Design notes: a minibinder against an AraC family transcriptional regulator

The target is an AraC family transcriptional regulator from Eubacteriales, and the sequence used here may be only one domain of it. AraC family proteins typically bind DNA through helix-turn-helix motifs.

Target sequence: MLQYTQRRRVNIAETLLLNSSLKIRDVSEAVGYSSHSKFSACFKKYKGVYPSEIKKNVKKISSPCKCKEK

The binder is a 78-residue minibinder with four helices.

Starting design: SEEEEEVEALLEGLIRTGDPTLLVRIINALKSMSKRKARRAARRLTRRLKRAARSQEGSDIVEIALRLIRIILRKLSQ

Modelled complex:
């Protein structure tokens, strides 16, 4: 797997999901994941939520990340 | 076309800076075009991105952009 670029690709994926109407499947393919489950797990690892949670609650994720509560 | 010139300018900025927000703007602009215009613009962006890949400028963002444009062309065919 693209270890040293995992964080950058997840950051790019987040930007795409938050600011466009691209489907999660399309974003995962674009950032180079052939397995949706691996993409989702990696995304949750770096962002604290699954990709579907971001699309579902575009700015309404109540606790965006645990490192910054308020 | 003015829309095609706009996305080509955004692409040059994307290659220069690696800023993914420019990629978002390109994608949204392509989706707002007519299908024929979007397909033409996507072909021109692809040629430019392949040239950038040969020069290794912004290589990871260039790869992602190429994949996104392929996805958009597939959607335009549906």
């Amino acid at each position: 797997m693209l270890q040293y670029t995992q964080r950058r690709r997840v950051n790019i994926a987040e930007t795409l999901l938050l600011n466009s109407s691209l489907k999660i499947r399309d974003v995962s393919e674009a950032v180079g994941y052939s397995s949706h489950s691996k993409f989702s797990a990696c995304f949750k690892k770096y962002k604290g939520v699954y990709p579907s949670e971001i699309k579902k609650n575009v700015k309404k994720i109540s606790s965006p990340c645990k490192c910054k509560e308020k | 076309s003015e829309e095609e010139e706009e996305v080509e300018a955004l692409l040059e900025g994307l290659i220069r800076t690696g800023d993914p927000t420019l990629l978002v703007r390109i994608i949204n602009a392509l989706k707002s075009m007519s299908k024929r215009k979007a397909r033409r613009a996507a072909r021109r962006l692809t040629r430019r991105l392949k040239r950038a890949a040969r020069s290794q400028e912004g290589s990871d963002i260039v790869e992602i952009a190429l994949r996104l444009i392929r996805i958009i062309l597939r959607k335009l065919s549906q």

All structures here are modelled, and every effect on binding is a computed judgement, drawn from how a structure prediction model rates the interface; nothing is measured.

In the starting model, helices 2 and 4 of the binder meet the target. On helix 2, Pro20 touches the target's Ile12 and Thr15, Leu23 reaches Leu16, Val24 covers Thr15, Leu16 and Asn19, and Ile27 sits on Leu22. Asn28 hydrogen-bonds to the backbone of target Asn19, and Lys31 to target Ser21. On helix 4, Ile61, Ile64, Leu68 and Ile71 line a greasy strip facing the target's Ile12, Leu16, Leu22, Ala30 and Val31. Arg67 rests on Ala30, while Asp60, Arg74 and Lys75 form salt bridges with the target's Arg8, Glu29 and Asp26. This is the first working design. Each variant is built on the current working design and replaces it only if predicted to bind better.

1. The first variant carries Pro20 to Tyr, Ile27 to Ala and Asp60 to Met. Its predicted binding is better than that of the starting design, so it becomes the working design. Tyr20 keeps Pro20's contacts with the target's Ile12 and Thr15 and adds Asn11. Ala27 only grazes Leu22. Met60 gives up the salt bridge with Arg8 but lies against Thr5, Arg8 and Arg9. A likely reason is the larger contact surface at positions 20 and 60, though the three substitutions are not separated.

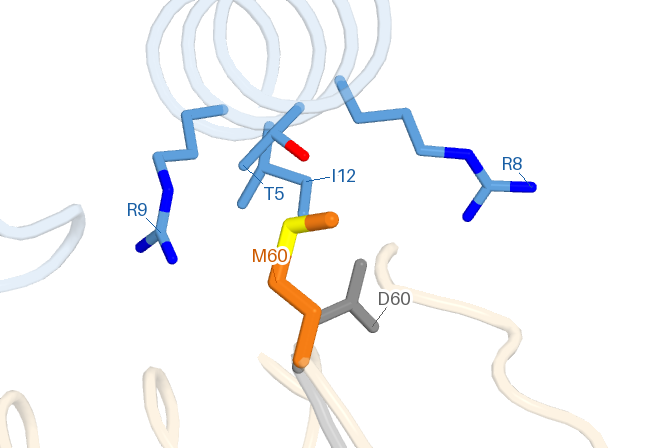
Close-up of Asp60 to Met beside the target's Thr5, Arg8, Arg9 and Ile12, with the old side chain gray, the new one orange and the target's residues blue. Here and below, any dashes link polar atoms that lie close in one sampled model; the text goes by what most predictions agree on, which may be fewer bonds.

2. Flagging Tyr20 to Asn, Glu63 to Met and Lys75 to Asp: probably indistinguishable from the working design, which stays in place. Asn20 still meets the target's Ile12 and Thr15 but loses Asn11. Met63 drops the salt bridge that Glu63 makes with target Arg9, and Asp75 puts a negative charge near target Asp26, where Lys75 had paired with it. Leu23 regains Leu16, which may offset some of these losses.

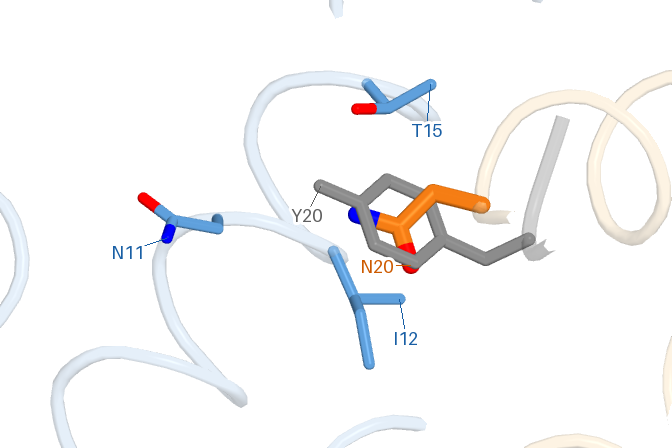
Close-up of Tyr20 to Asn beside the target's Asn11, Ile12 and Thr15.

3. Val24 to Ala and Thr46 to Ile vs. the working design, predicted binding: advantage to the variant, which is carried forward. Ala24 touches only target Asn19, where Val24 also covered Thr15 and Leu16. Position 46, on helix 3, has no steady target contact before or after. Meanwhile Thr21 picks up target Thr15, Leu23 picks up Leu16 and Ala27 settles on Leu22. The smaller side chain at 24 may let its neighbors on helix 2 come closer.

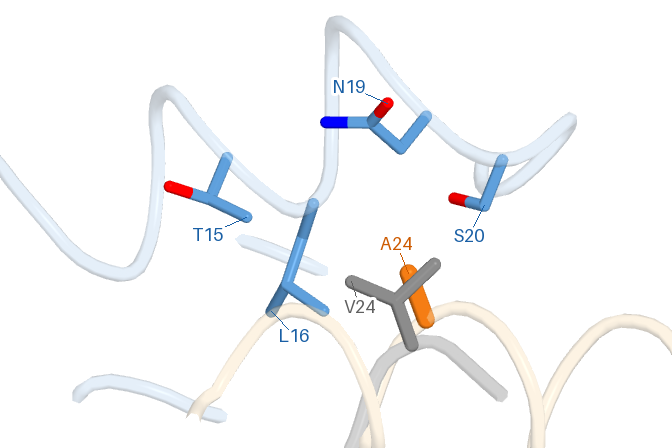
Close-up of Val24 to Ala beside the target's Thr15, Leu16, Asn19 and Ser20.

4. The next variant has Lys31 to Trp, Glu63 to Arg and Leu68 to Gln, and the prediction is that it binds the target worse. The working design is kept. Trp31 merely brushes target Leu22, much as Lys31 did. Arg63 loses the salt bridge with target Arg9, and Gln68 holds Leu22 and Ala30 but lets go of Leu16. A polar side chain probably suits this greasy patch less well than Leu68, but the other two substitutions may share the blame.

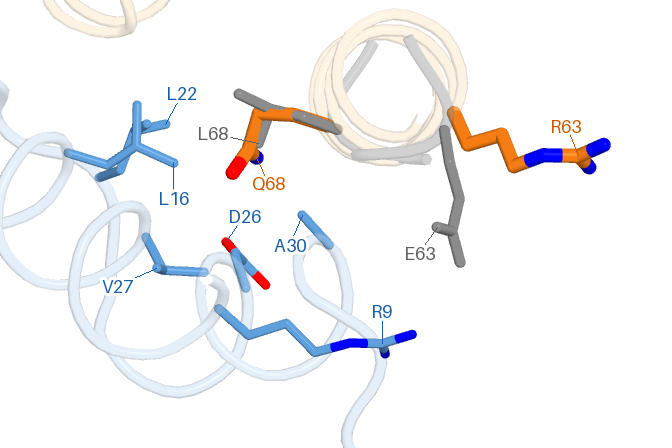
Close-up of Leu68 to Gln and Glu63 to Arg beside the target's Arg9, Leu16, Leu22, Asp26, Val27 and Ala30.

5. With Thr21 to Ile and Ile64 to Thr, the binder is expected to bind the target as avidly as the working design, which does not change. Ile21 makes only light contact with the target's Thr15 and Asn19. Thr64 still meets Val31 but no longer Ile12, and the Glu63 salt bridge with Arg9 disappears. Met60 now reaches Ile12, which may make up for what the shorter, more polar Thr64 gives away.

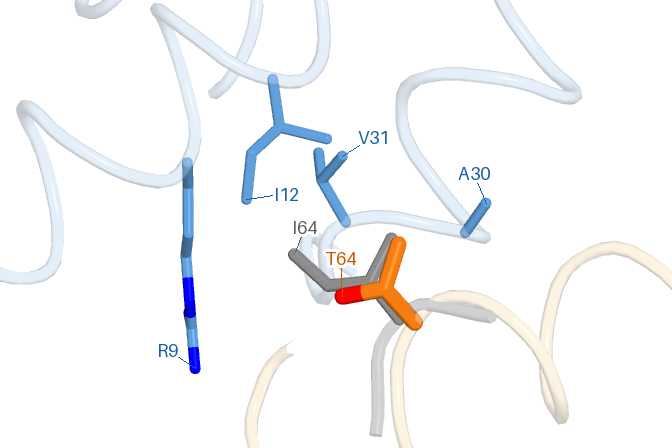
Close-up of Ile64 to Thr beside the target's Arg9, Ile12, Ala30 and Val31.

6. Here Ala24 goes to Leu, Glu63 to Asp and Ile72 to Val. Predicted binding is far worse than that of the working design, which remains. Leu24 gains contacts, covering the target's Thr15, Leu16 and Asn19, yet Thr21, Leu23 and Ala27 all lose theirs. Asp63 no longer pairs with target Arg9, and position 72 hardly meets the target either way. The bulk of Leu24 may push the rest of helix 2 away, the reverse of what Val24 to Ala appears to do.

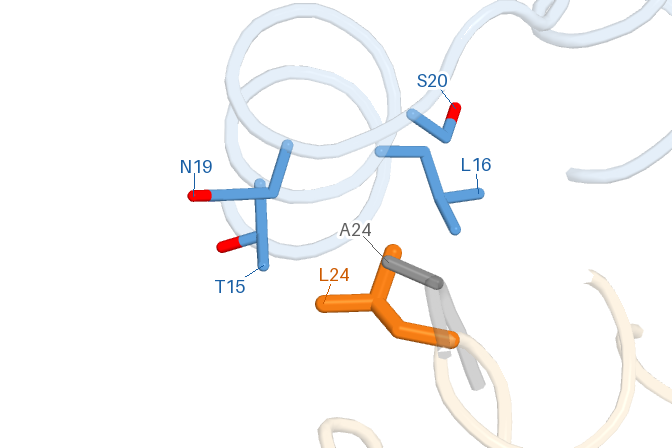
Close-up of Ala24 to Leu beside the target's Thr15, Leu16, Asn19 and Ser20.

7. Flagging Tyr20 to Phe with Arg67 to Phe: probably looser than the working design, which is retained. Phe20 keeps the target's Ile12 and Thr15 but not Asn11. Arg67 lies on target Ala30 with its charge uncomfortably near Arg9; Phe67 keeps Ala30 and adds Glu29. Removing that repulsion brings no predicted gain, perhaps because a greasy ring is poorly placed beside the charged Glu29.

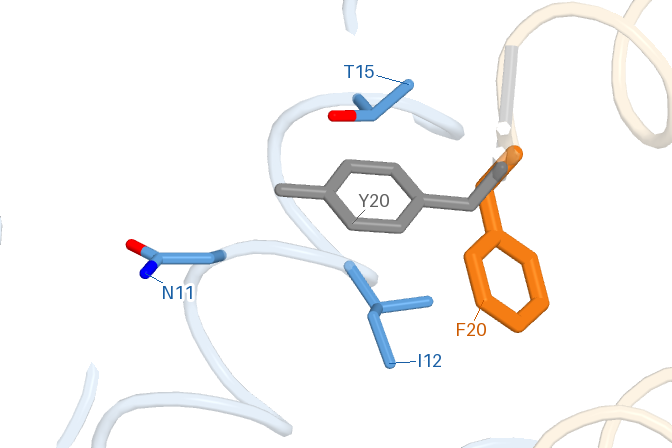
Close-up of Tyr20 to Phe beside the target's Asn11, Ile12 and Thr15.

8. Glu63 to Asn, Ile64 to Val and Arg67 to Trp vs. the working design, predicted binding: advantage to the working design. Nothing is carried forward. Asn63 loses the salt bridge with target Arg9. Val64 keeps both Ile12 and Val31, and Trp67 keeps Ala30. Elsewhere, Tyr20 loses Asn11, Thr21 loses Thr15 and Met60 trades Thr5 for Ile12. The large ring at 67 may disturb the fit, but the variant does not isolate it.

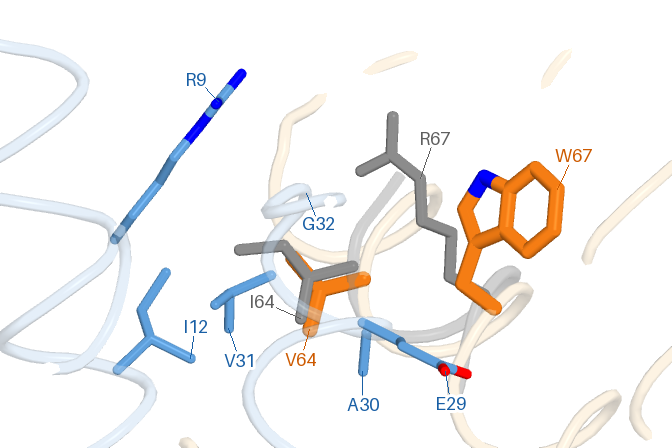
Close-up of Ile64 to Val and Arg67 to Trp beside the target's Arg9, Ile12, Glu29, Ala30, Val31 and Gly32.

9. This variant pairs Ile64 to Val with Ile72 to Val, and by prediction it binds the target about the same. The working design stands. Val64 again holds the target's Ile12 and Val31, and Val72 grazes Leu22 just as Ile72 does. Tyr20 loses Asn11, Thr21 loses Thr15 and the Glu63 salt bridge goes, while Met60 gains Ile12. Val is only slightly smaller than Ile and equally greasy, which probably explains why both swaps are tolerated.

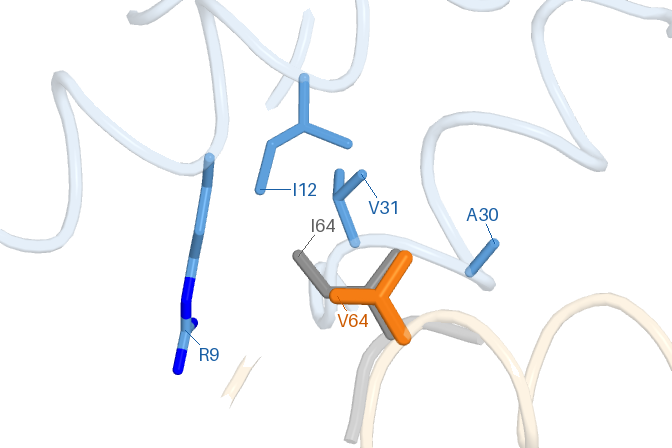
Close-up of Ile64 to Val beside the target's Arg9, Ile12, Ala30 and Val31.

10. The binder with Tyr20 to Thr, Ala27 to Phe and Ile71 to Trp should, by prediction, bind the target far less avidly than the working design, which is unchanged. Thr20 touches the target's Ile12, Thr15 and Leu16, and Phe27 spans Ser20 and Leu22. Trp71 keeps Asp26 but loses Glu29 and Ala30. Arg74 and Lys75 both lose their salt bridges, and Leu68 loses Leu16. The two large rings may force helix 4 out of its place.

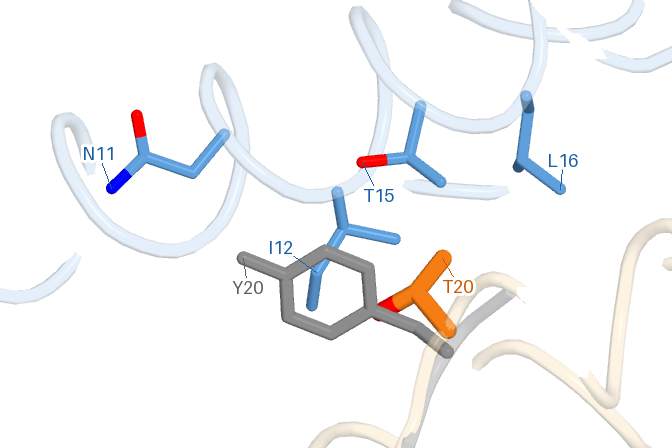
Close-up of Tyr20 to Thr beside the target's Asn11, Ile12, Thr15 and Leu16.

11. Next come Asn28 to His, Ile64 to Phe and Ile71 to Lys, with predicted binding far worse than that of the working design, which stays. In the working design, Asn28 hydrogen-bonds to the backbone of target Asn19 and touches Ser20, Ile64 meets Ile12 and Val31, and Ile71 covers Asp26, Glu29 and Ala30. For the variant, the model finds no placement it trusts, so the new contacts cannot be read. Three contact positions change at once, and the fault cannot be assigned.

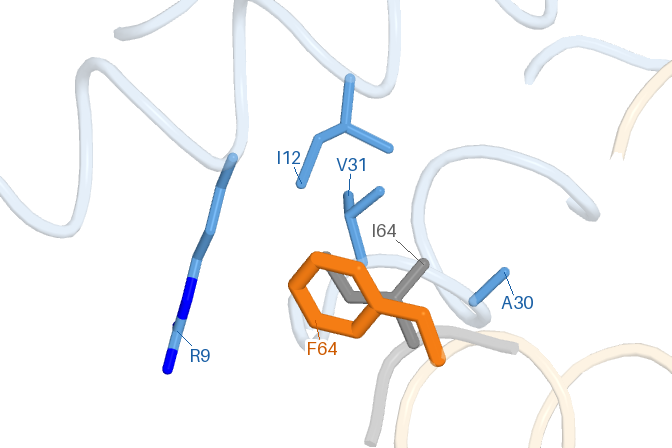
Close-up of Ile64 to Phe beside the target's Arg9, Ile12, Ala30 and Val31.

12. Flagging Ile64 to Tyr and Arg67 to Lys: probably much looser than the working design, which is kept. Tyr64 still meets the target's Ile12 and Val31 and adds Arg9, while Lys67 stays on Ala30. The costs appear nearby: Tyr20 loses Asn11, Met60 loses Thr5 and Glu63 loses its salt bridge with Arg9. Tyr64 may simply be too large for the space Ile64 fills.

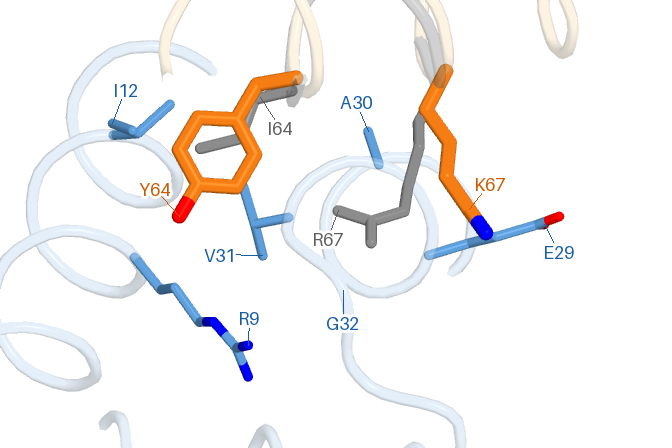
Close-up of Ile64 to Tyr and Arg67 to Lys beside the target's Arg9, Ile12, Glu29, Ala30, Val31 and Gly32.

13. Tyr20 to Phe, Leu68 to Phe and Arg74 to Ser vs. the working design, predicted binding: advantage to the working design, which continues. Phe20 retains only target Ile12, losing Asn11 and Thr15. Phe68 keeps Leu22 and Ala30 but misses Leu16, and Ser74 cannot form the salt bridge Arg74 makes with Glu29. Phe68 is as greasy as Leu68 but bulkier, so shape may matter here, though the loss is shared among three changes.

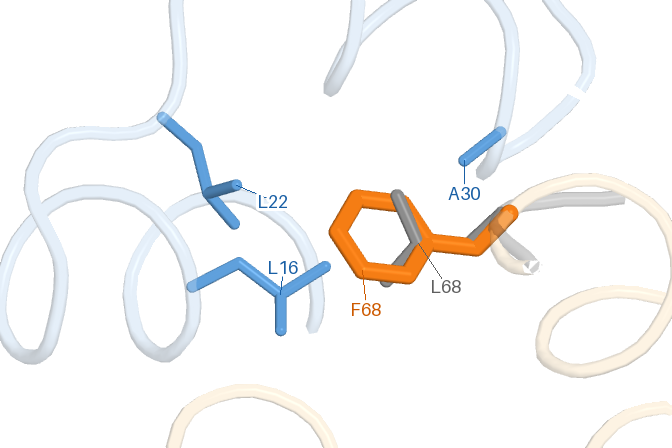
Close-up of Leu68 to Phe beside the target's Leu16, Leu22 and Ala30.

14. Now Arg67 to Lys is joined by Arg74 to Ala, and the variant is predicted to bind the target about the same. The working design is not replaced. Lys67 keeps Arg67's contact with target Ala30 and its positive charge. Ala74 gives up the salt bridge with Glu29 and makes no steady contact of its own. That salt bridge probably adds little to the predicted binding.

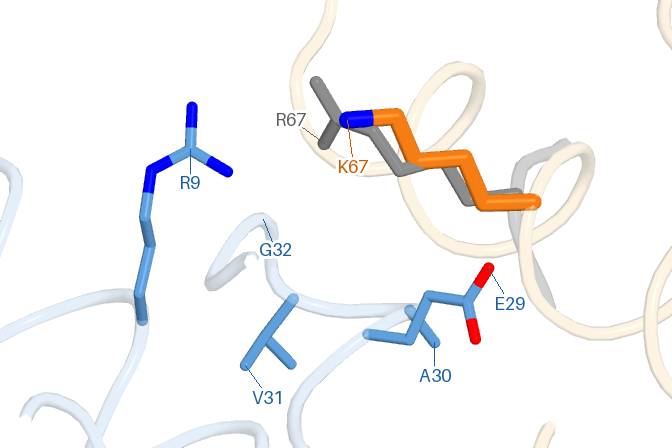
Close-up of Arg67 to Lys beside the target's Arg9, Glu29, Ala30, Val31 and Gly32.

15. With Asn28 to Thr and Leu68 to Phe, the binder should, by prediction, bind the target far less avidly than the working design, which holds. Phe68 this time keeps all of Leu68's partners: the target's Leu16, Leu22 and Ala30. Thr28, however, only skims Asn19, without Asn28's hydrogen bond to its backbone, and Ala27 loses Leu22. The missing hydrogen bond is a plausible cause, though Phe68 may contribute.

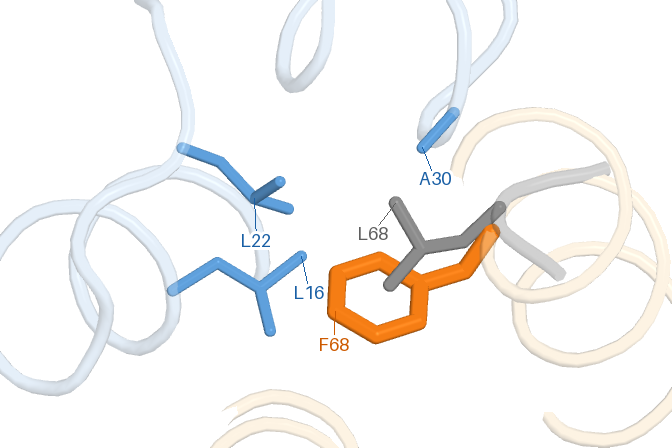
Close-up of Leu68 to Phe beside the target's Leu16, Leu22 and Ala30.

16. Thr21 to Ser, Leu23 to Asn and Leu68 to Arg come together, and predicted binding is far worse than that of the working design, which remains. Before the change, Thr21 touches target Thr15, Leu23 touches Leu16, and Leu68 covers Leu16, Leu22 and Ala30. Afterwards the model offers no reliable placement. Polar Asn23 and charged Arg68 both replace greasy side chains facing Leu16, which probably weakens the core of the interface.

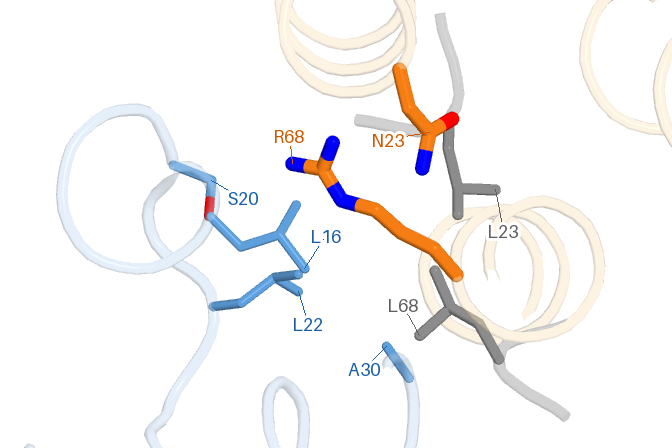
Close-up of Leu68 to Arg and Leu23 to Asn beside the target's Leu16, Ser20, Leu22 and Ala30.

17. Flagging Ile61 to Val and Lys75 to Asp: probably indistinguishable from the working design, which is left as it is. Ile61 hardly meets target Ile12, and Val61 does not hold it at all. Asp75 swaps a salt bridge with target Asp26 for a like charge nearby. Tyr20, Thr21 and Met60 each lose a contact too. As in the earlier variant with Asp75, the lost charge pair has no visible cost, so it probably matters little.

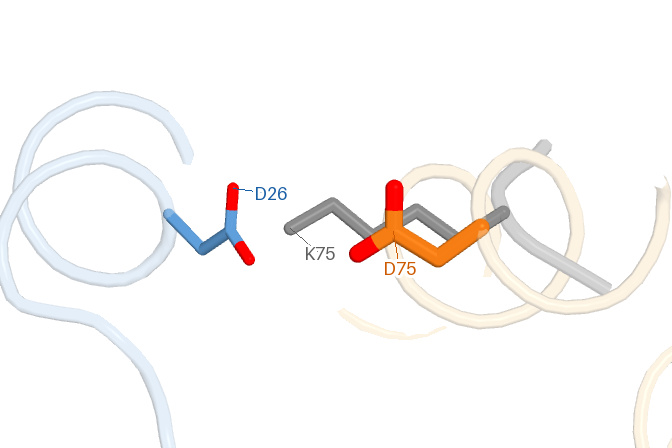
Close-up of Lys75 to Asp beside the target's Asp26.

18. Ala27 to Val and Ile64 to Leu vs. the working design, predicted binding: a large advantage to the working design. Val27 still sits on target Leu22, and Leu64 still meets Ile12 and Val31. Thr21 loses Thr15, Met60 loses Thr5 and Glu63 loses its salt bridge with Arg9. Similar losses accompany variants predicted to be level, so the contacts do not explain a drop of this size.

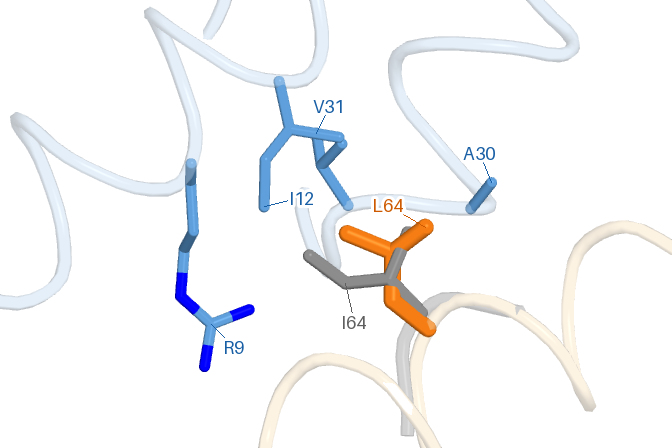
Close-up of Ile64 to Leu beside the target's Arg9, Ile12, Ala30 and Val31.

The overall best is therefore the variant from paragraph 3, predicted to bind better than the starting design. It carries Tyr20, Ala24, Ala27, Ile46 and Met60.

Final design: SEEEEEVEALLEGLIRTGDYTLLARIANALKSMSKRKARRAARRLIRRLKRAARSQEGSMIVEIALRLIRIILRKLSQ

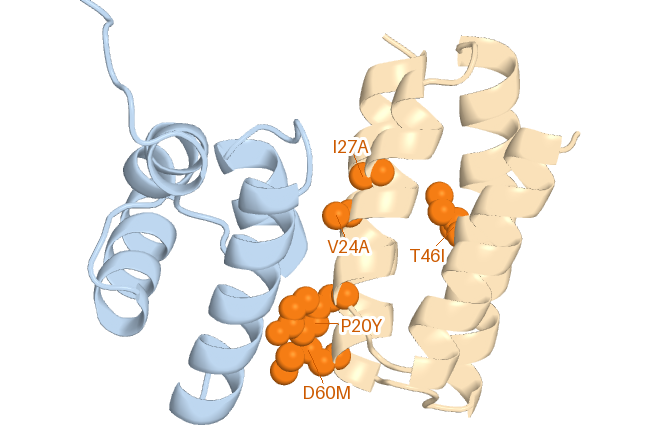
The whole final complex, with the target pale blue, the binder pale orange and the side chains that differ from the start shown as orange spheres.

What this target wants, as far as the predictions go, is a greasy strip on helix 4 and a slim, closely fitted helix 2. At position 68 they favor Leu against the target's Leu16, Leu22 and Ala30; Gln, Arg and Phe all appear in weaker variants. Position 64 accepts Ile, Val or perhaps Thr, while Phe, Tyr and Leu occur only in much weaker company. Ile71 is best kept, since Trp and Lys both coincide with large losses.

On helix 2, the predictions favor small Ala at 24 and 27, Leu at 23 and Asn at 28, whose hydrogen bond to the backbone of target Asn19 seems worth protecting. Tyr20 belongs to the best design, but Asn passes in one variant. Met60 arrives with the first improvement, untested alone. At 67, Arg or Lys looks safer than a large ring. The salt bridges from 74 and 75 seem dispensable, and the one from Glu63 is often lost without a clear penalty. The main things to avoid are bulk on helix 2 where it faces the target and polar or charged groups against Leu16. Most substitutions were tested in combination, so these remain leanings rather than rules.